The target was a lytic transglycosylase domain-containing protein.

Target sequence: MSTIKFKSLLFVSLMGLFASNNSVAGDIESSVFGEIGRTYHIDPHLLYAVALQESNRKSDRRFYVRPHPFTLNSAGRSYYFSDYDAAEKKLLELLKTNKSVDIGIMQINSYWHKDKIPSGKITDLLDPKINVELGAKILKHSLASSKDPCIAVGHYHSWNDDLAAPYGCKVLRIYRNLVNWETR

Starting binder sequence: NDDGENTEEDLDKMDFMLLLAMQALRKSKLSPKKKRKYKRKILKIMRDEKNAKKKYKKLKKAKKEIEEDDAQ

In silico complex, binder last:
Amino acid sequence: MSTIKFKSLLFVSLMGLFASNNSVAGDIESSVFGEIGRTYHIDPHLLYAVALQESNRKSDRRFYVRPHPFTLNSAGRSYYFSDYDAAEKKLLELLKTNKSVDIGIMQINSYWHKDKIPSGKITDLLDPKINVELGAKILKHSLASSKDPCIAVGHYHSWNDDLAAPYGCKVLRIYRNLVNWETR
Amino acid sequence: NDDGENTEEDLDKMDFMLLLAMQALRKSKLSPKKKRKYKRKILKIMRDEKNAKKKYKKLKKAKKEIEEDDAQ
Repeated sequence: MSTIKFKSLLFVSLMGLFASNNSVAGDIESSVFGEIGRTYHIDPHLLYAVALQESNRKSDRRFYVRPHPFTLNSAGRSYYFSDYDAAEKKLLELLKTNKSVDIGIMQINSYWHKDKIPSGKITDLLDPKINVELGAKILKHSLASSKDPCIAVGHYHSWNDDLAAPYGCKVLRIYRNLVNWETR
Repeated sequence: NDDGENTEEDLDKMDFMLLLAMQALRKSKLSPKKKRKYKRKILKIMRDEKNAKKKYKKLKKAKKEIEEDDAQ
């Protein structure tokens, strides 16, 4: 007579171990930001700071907030989805009436950056790895664009220096806070 | 922290120097042991120094030390 009950007990134990390994802020290096940062020679905490600024859902628990991979912004309105399929459906709907949609975890603009998508398929920007790779390339260009630190970072968001400076200063403050968190 | 000593401009410059020091360390060919040592030094500066201008100077010095060690 087989002992099927023992297999069920092992499965439950394994799932409990996976749940306990989750960390809020300590895993930036092991994330897509760490992988892309190593590949493109950009500090992953800066990439994460930009992603937080771009796709962070506003929350009372700011230290536990993460960049949101299925985020869309169109005509000043933000949309947040729990899965790829819902975000994709809405993205295609929005693109029927507006060529300029900010897409995904680093808010890549569809109008300005569609030529840089390897597949040519705009919905691939919902993939966090593809999104962060393009975001890293844009940020590298932005960092080389000015001697003013806030403007240099802020050119990720806008080439208008009056808009770039406050954005870049906010990102650098997020970056500092992320680095300070590691001193704990 | 004194109200009149840490301007927003000083904090912004310090934040950028932190980024540059960390980037220099990340790009270096120093051993993993040396990279951990320099990272701890940078993080100690961030923790212990309260004045943004002094923090900037210490971070700039740390960045230069990293670059010189990397160059041999």

All structures and binding effects were predicted in silico rather than measured.

## Design 1

Arg26Asp + Met46Tyr altered helices 1 and 2 of the starting binder, the initial template, which had no reliable placement on the target. Predicted binding suffered. The variant could not be placed reliably either, so no contacts explained the decline.

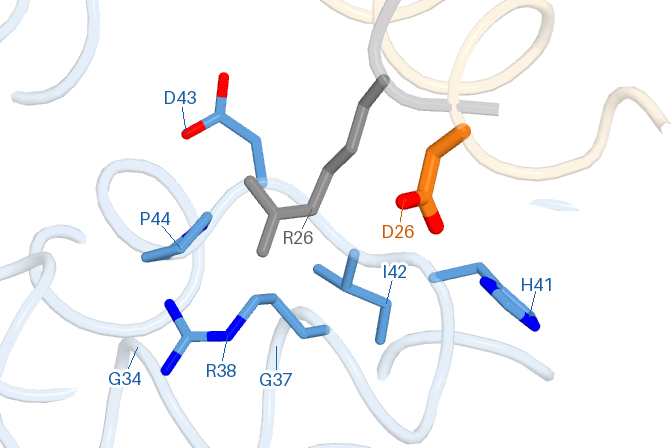
Arg26Asp near target His41, Ile42 and Asp43, with the old side chain gray, the new one orange and target residues blue. Here and below, any dashes link polar atoms that lie close in one sampled model; some don't hold up in repeat predictions, and the text doesn't count them.

## Design 2

Leu11Val + Leu19Phe replaced two helix 1 leucines whose contacts were still undefined. The variant showed a predicted gain in affinity and became the template. Binder Phe19 lay against target Asp43, Leu46, Leu143 and Tyr175, whereas binder Val11 only grazed target Arg176. The ring may have anchored the helix in this largely hydrophobic patch, although the substitutions were not separated.

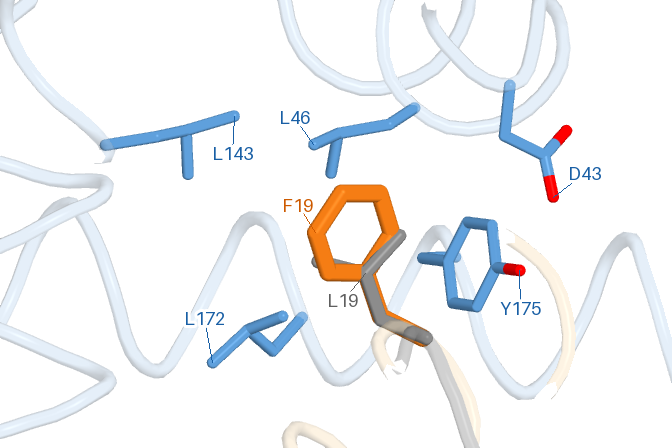
Leu19Phe with target Asp43, Leu46, Leu143, Leu172 and Tyr175.

## Design 3

Lys27Asn changed a helix 1 residue that rested against target His41. Under this substitution the modelled interface became stronger, and it was carried forward. The asparagine kept the contact and added a hydrogen bond to the backbone of target His41, the likely source of the gain.

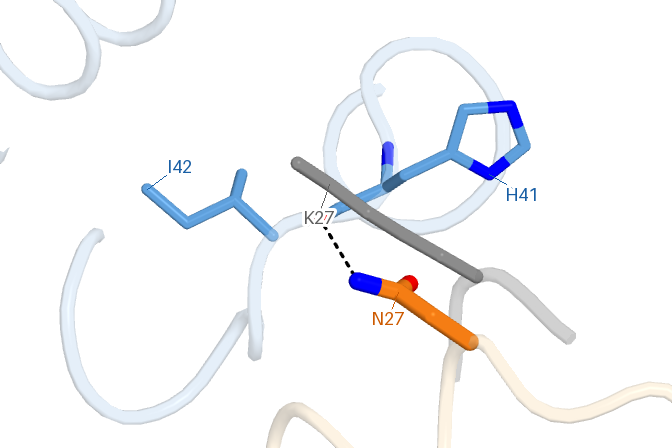
Lys27Asn beside target His41 and Ile42.

## Design 4

Lys50Ala + Lys55Val removed lysines from a loop and helix 3, neither in stable contact with the target. Against the template, the variant lost on predicted affinity. Binder Ala50 brushed target Lys7 and the valine found no partner, leaving the loss unexplained.

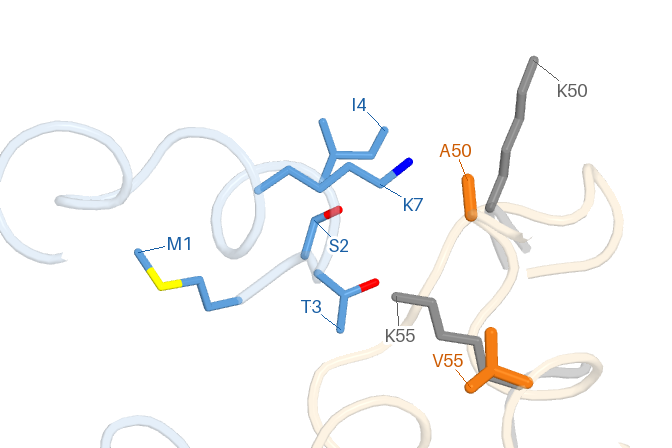
Lys50Ala + Lys55Val with target Met1 to Ile4 and Lys7.

## Design 5

Asp48Asn neutralized a helix 2 residue with no persistent target contact. With it applied, predicted binding was roughly maintained, and the template was kept. The asparagine also stayed off the target, suggesting that this charge mattered little.

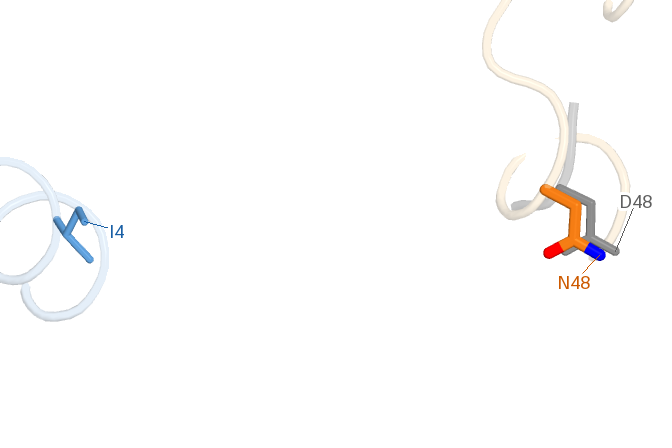
Asp48Asn with target Ile4.

## Design 6

Asp15Tyr + Phe16Ala altered helix 1. Binder Asp15 had touched target Leu172 and formed a salt bridge with target Arg176, while binder Phe16 had contacted target Leu143, Pro149, Val153 and Leu172. The variant was predicted to engage the target far worse than the template did. It no longer adopted a dependable binding mode. Loss of the salt bridge, loss of packing, or both could have been responsible.

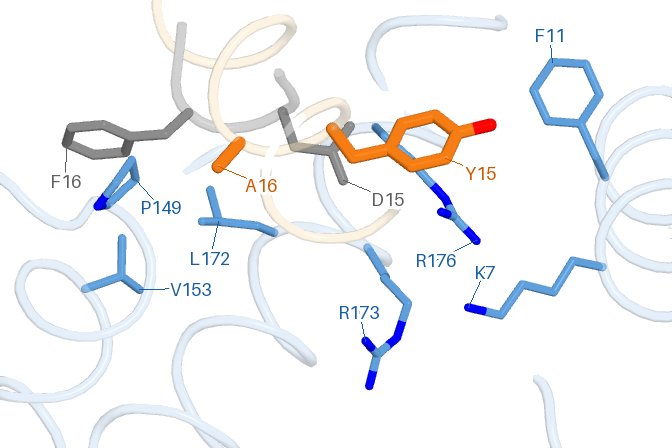
Asp15Tyr + Phe16Ala with target Pro149, Val153, Leu172 and Arg176.

## Design 7

Lys13Pro + Phe16Met replaced the same phenylalanine and a helix 1 lysine that skimmed target Pro149. Predicted binding was essentially unaffected, and the template stood. The binder shifted, its Met16 meeting target Pro149 and Cys150 and its Pro13 making no lasting contact. Binder Asp12 traded target Cys150 and Cys169 for a salt bridge with target Arg176, perhaps offsetting the lost packing.

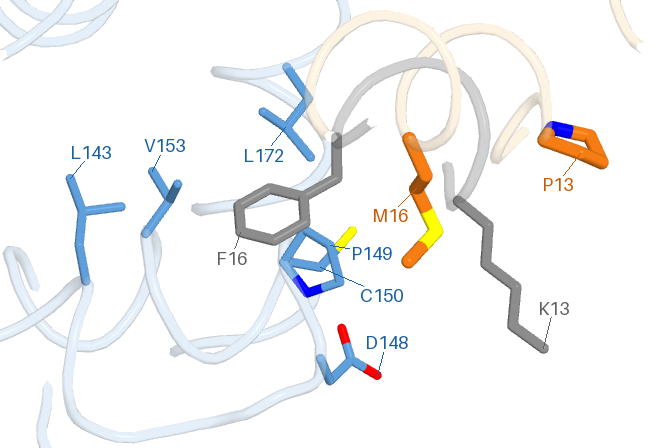
Lys13Pro + Phe16Met with target Leu143, Pro149, Cys150 and Leu172.

## Design 8

Met46Phe + Ala52Phe replaced a helix 2 methionine lying against target Arg176 and a helix 3 alanine outside the interface. The computed result was a loss in affinity. Binder Phe46 contacted target Arg176 and Asn180, and binder Phe52 just reached target Arg176. These added contacts offered no clear reason for the loss.

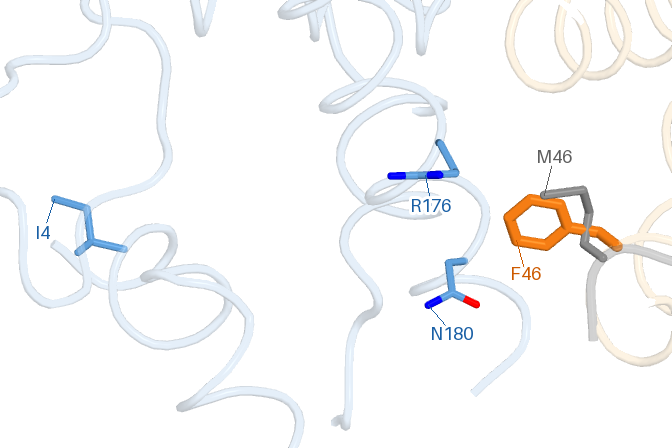
Met46Phe with target Arg176 and Asn180.

## Design 9

Ile45Val + Asp48Ser shortened two helix 2 side chains that lacked stable target contacts. The modelled interface became neither appreciably stronger nor weaker, and the pair was not retained. Both new residues likewise stayed out of the interface.

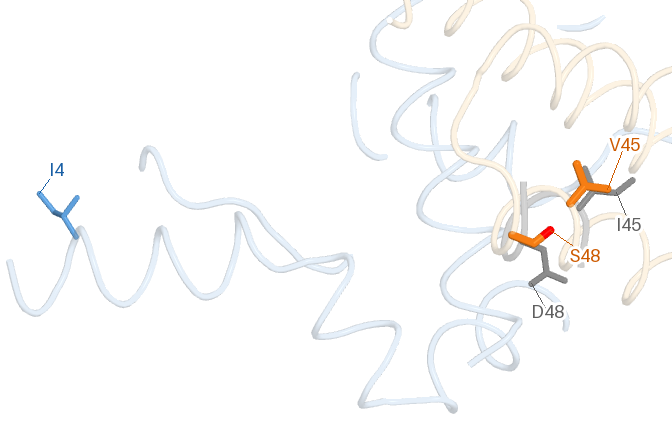
Ile45Val + Asp48Ser with target Ile4.

## Design 10

Arg47Tyr + Lys55Arg changed residues in helices 2 and 3, neither with a regular partner on the target. The variant roughly tied with the template on predicted affinity and was not adopted. Binder Tyr47 grazed target Arg184, probably too lightly to matter, and binder Arg55 remained unengaged.

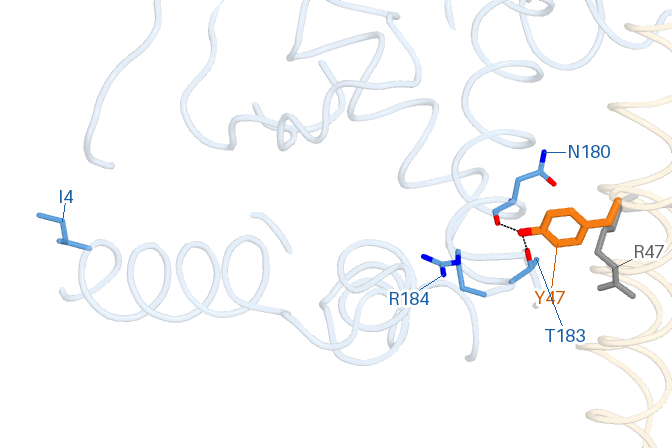
Arg47Tyr with target Asn180, Thr183 and Arg184.

## Design 11

Phe16Ser + Ala62Val replaced the ring that contacted target Leu143, Pro149, Val153 and Leu172, along with a noncontacting helix 3 alanine. With both applied, predicted binding was greatly enhanced, and this design became the template.

Binder Ser16 touched only target Pro149, and the binder repositioned. Its Phe19 left target Asp43 and gained target Pro149 and Leu172, while its Leu20 also reached that proline. Binder Asp12 and Leu18 lost target Cys150 and Tyr175, respectively. The smaller residue at position 16 plausibly let binder Phe19 settle into the hydrophobic patch, although a contribution from the valine was not excluded.

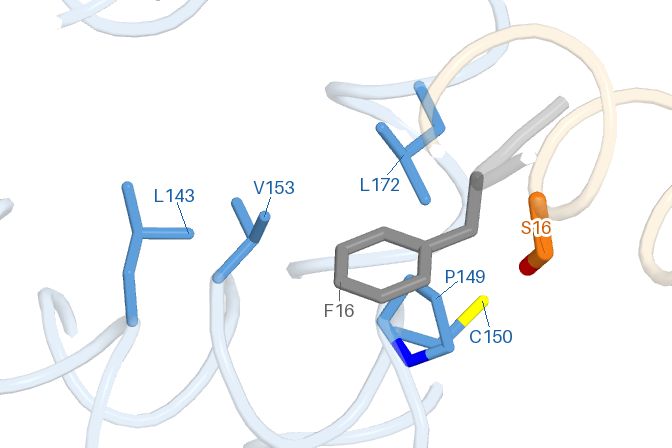
Phe16Ser with target Leu143, Pro149, Val153 and Leu172.

## Design 12

Met14Gln + Ser16Phe changed a helix 1 methionine in marginal contact with target Arg176 and the serine beside target Pro149. In the prediction, the target was engaged far worse than by the template. Binder Phe16 occupied target Pro149 and Leu172, binder Phe19 lost both, and binder Leu20 lost the proline. This reversal, with binder Val62 still present, suggested that the two rings competed for one surface, though the glutamine may also have contributed.

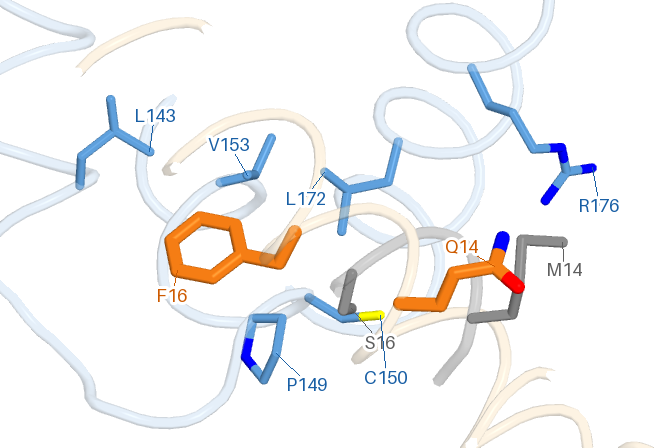
Met14Gln + Ser16Phe with target Pro149, Leu172 and Arg176.

## Design 13

Asp12Asn + Val62Leu altered a helix 1 aspartate resting on target Cys169 and the noncontacting helix 3 valine. Predicted binding was largely unaffected, and the template was kept. The asparagine preserved the cysteine contact, which apparently needed no charge, and the leucine stayed off the target.

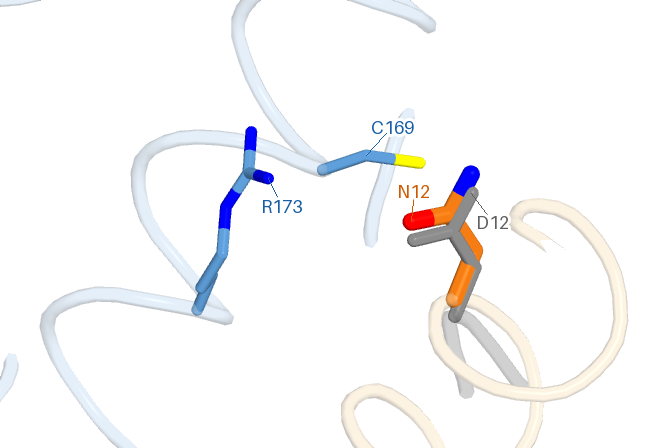
Asp12Asn with target Cys169 and Arg173.

## Design 14

Phe19Leu + Arg26Met replaced the ring contacting target Leu46, Pro149, Leu172 and Tyr175 and the arginine lying against target Asp43. The variant showed no clear change in predicted affinity and was not adopted. Binder Leu19 kept all but the proline, and binder Met26 spanned target His41, Ile42 and Asp43. Binder Leu18 gained target Tyr175 and Val179, and binder Gln23 hydrogen-bonded to the backbone of target His41. These additions may have compensated for the smaller anchor.

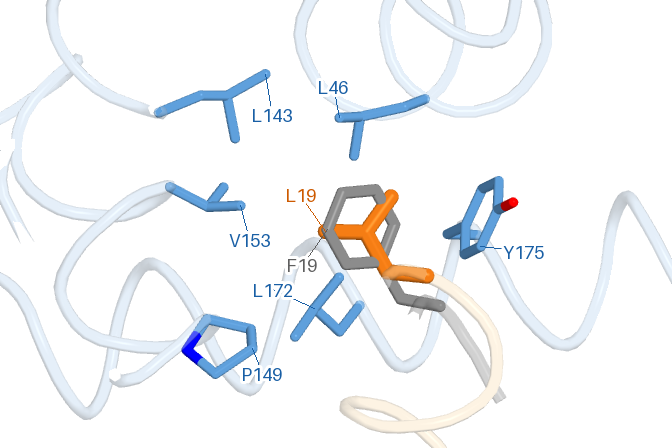
Phe19Leu with target Leu46, Pro149, Leu172 and Tyr175.

## Design 15

Ser16Asp + Arg26Lys changed residues touching target Pro149 and Asp43, respectively. Under this pair, the modelled interface became much weaker. Binder Asp16 still met the proline but lay close to target Asp148, and binder Lys26 contacted target His41, Ile42 and Asp43. Despite gains elsewhere, binder Phe19 lost target Tyr175 and binder Asp12 lost target Cys169. Repulsion from target Asp148 was a likely cause, though not tested in isolation.

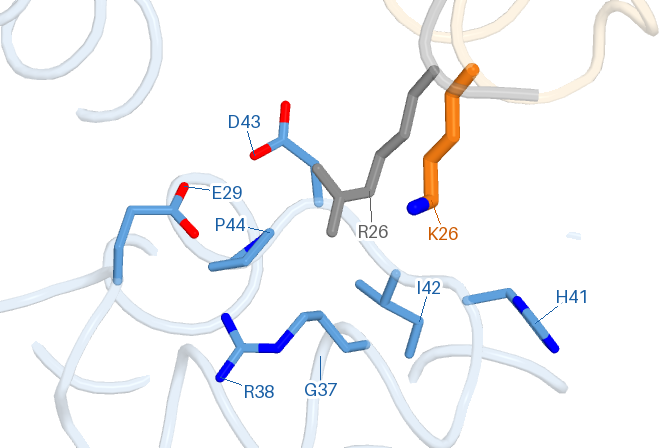
Arg26Lys with target His41, Ile42 and Asp43.

## Design 16

Ser16Tyr + Arg36Gln replaced the serine on target Pro149 and a helix 2 arginine outside the interface. Against the template, the variant lost heavily on predicted affinity. Binder Tyr16 took over target Pro149 and Leu172 from binder Phe19, and binder Leu20 left the proline. Because the glutamine made no stable contact, crowding by a ring at position 16 was again the probable explanation.

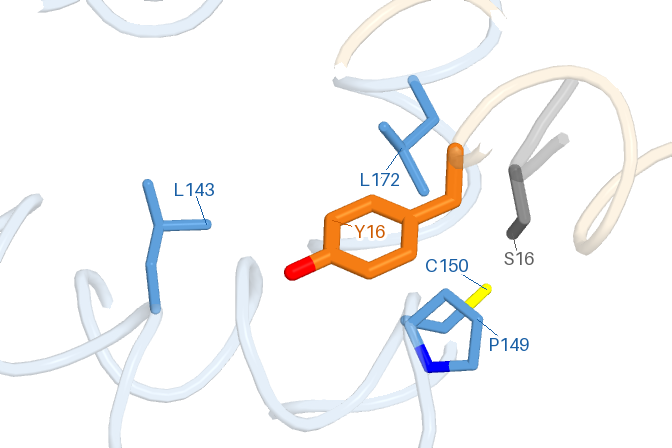
Ser16Tyr with target Leu143, Pro149, Cys150 and Leu172.

## Design 17

Glu8Gln + Leu43Ile altered a helix 1 glutamate that brushed target Arg173 and a helix 2 leucine against target Val179. Predicted binding was approximately maintained, and the template stood. The glutamine kept the glancing contact, while the isoleucine met target Thr183 instead, apparently an even exchange.

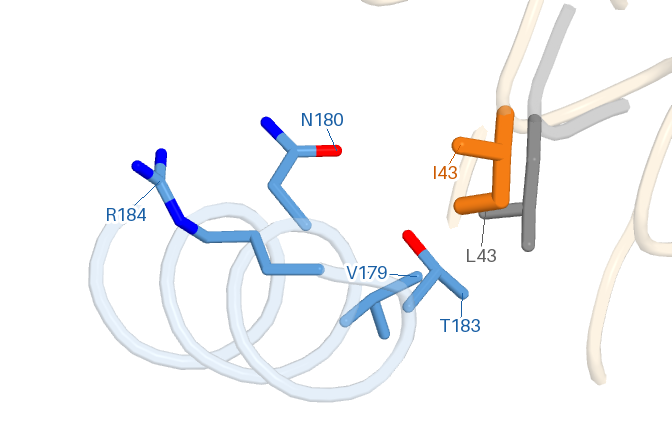
Leu43Ile with target Val179 and Thr183.

## Design 18

Leu20Phe enlarged a helix 1 residue in contact with target Pro149. With it in place, the target was predicted to be engaged less well than by the template. The ring reached the same proline and nothing new, so the contacts did not explain the loss; leucine may simply have fitted better.

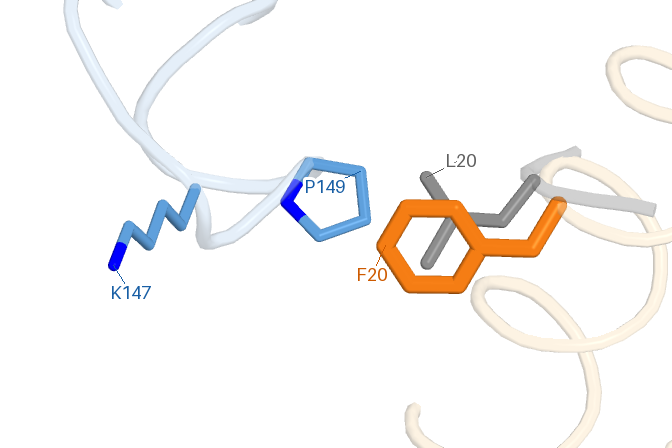
Leu20Phe with target Lys147 and Pro149.

## Final design and target preferences

Design 11 was the best overall, carrying Leu11Val + Phe16Ser + Leu19Phe + Lys27Asn + Ala62Val. It had a confidently modelled interface and was predicted to bind far better than the starting binder.

Final binder sequence: NDDGENTEEDVDKMDSMLFLAMQALRNSKLSPKKKRKYKRKILKIMRDEKNAKKKYKKLKKVKKEIEEDDAQ

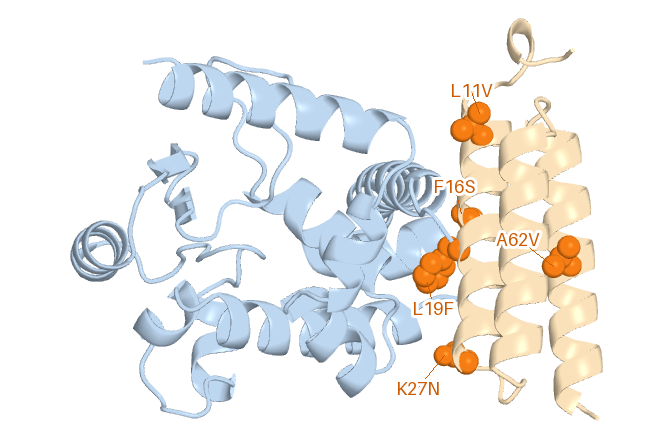
The final complex, with the target pale blue, the binder pale orange and side chains differing from the start as orange spheres.

The predictions favored an interface carried by binder helix 1, with a large hydrophobic residue at position 19 against target Leu46, Pro149, Leu172 and Tyr175. Phenylalanine filled this role, and leucine was tolerated alongside Arg26Met. Next to target Pro149, they favored a small, uncharged serine at binder position 16, although that position was never changed alone, and leucine at position 20. Binder Asp15 supplied a negative charge opposite target Arg176. Binder Asn27 helped when introduced, but its hydrogen bond was not among the final contacts.

Around this core, binder Leu18 and Met46 offered nonpolar surfaces to target Arg176, as did binder Met22 to target Tyr175 and binder Leu43 to target Val179. Binder Lys39 formed a salt bridge with target Glu182, and binder Asp12 and Arg26 made contacts that appeared replaceable.

The predictions disfavored designs with an aromatic or acidic residue at binder position 16, phenylalanine at position 20, or the pair Asp15Tyr + Phe16Ala. Added bulk at positions 46 and 52 together was also unfavorable, as was the joint removal of the lysines at positions 50 and 55.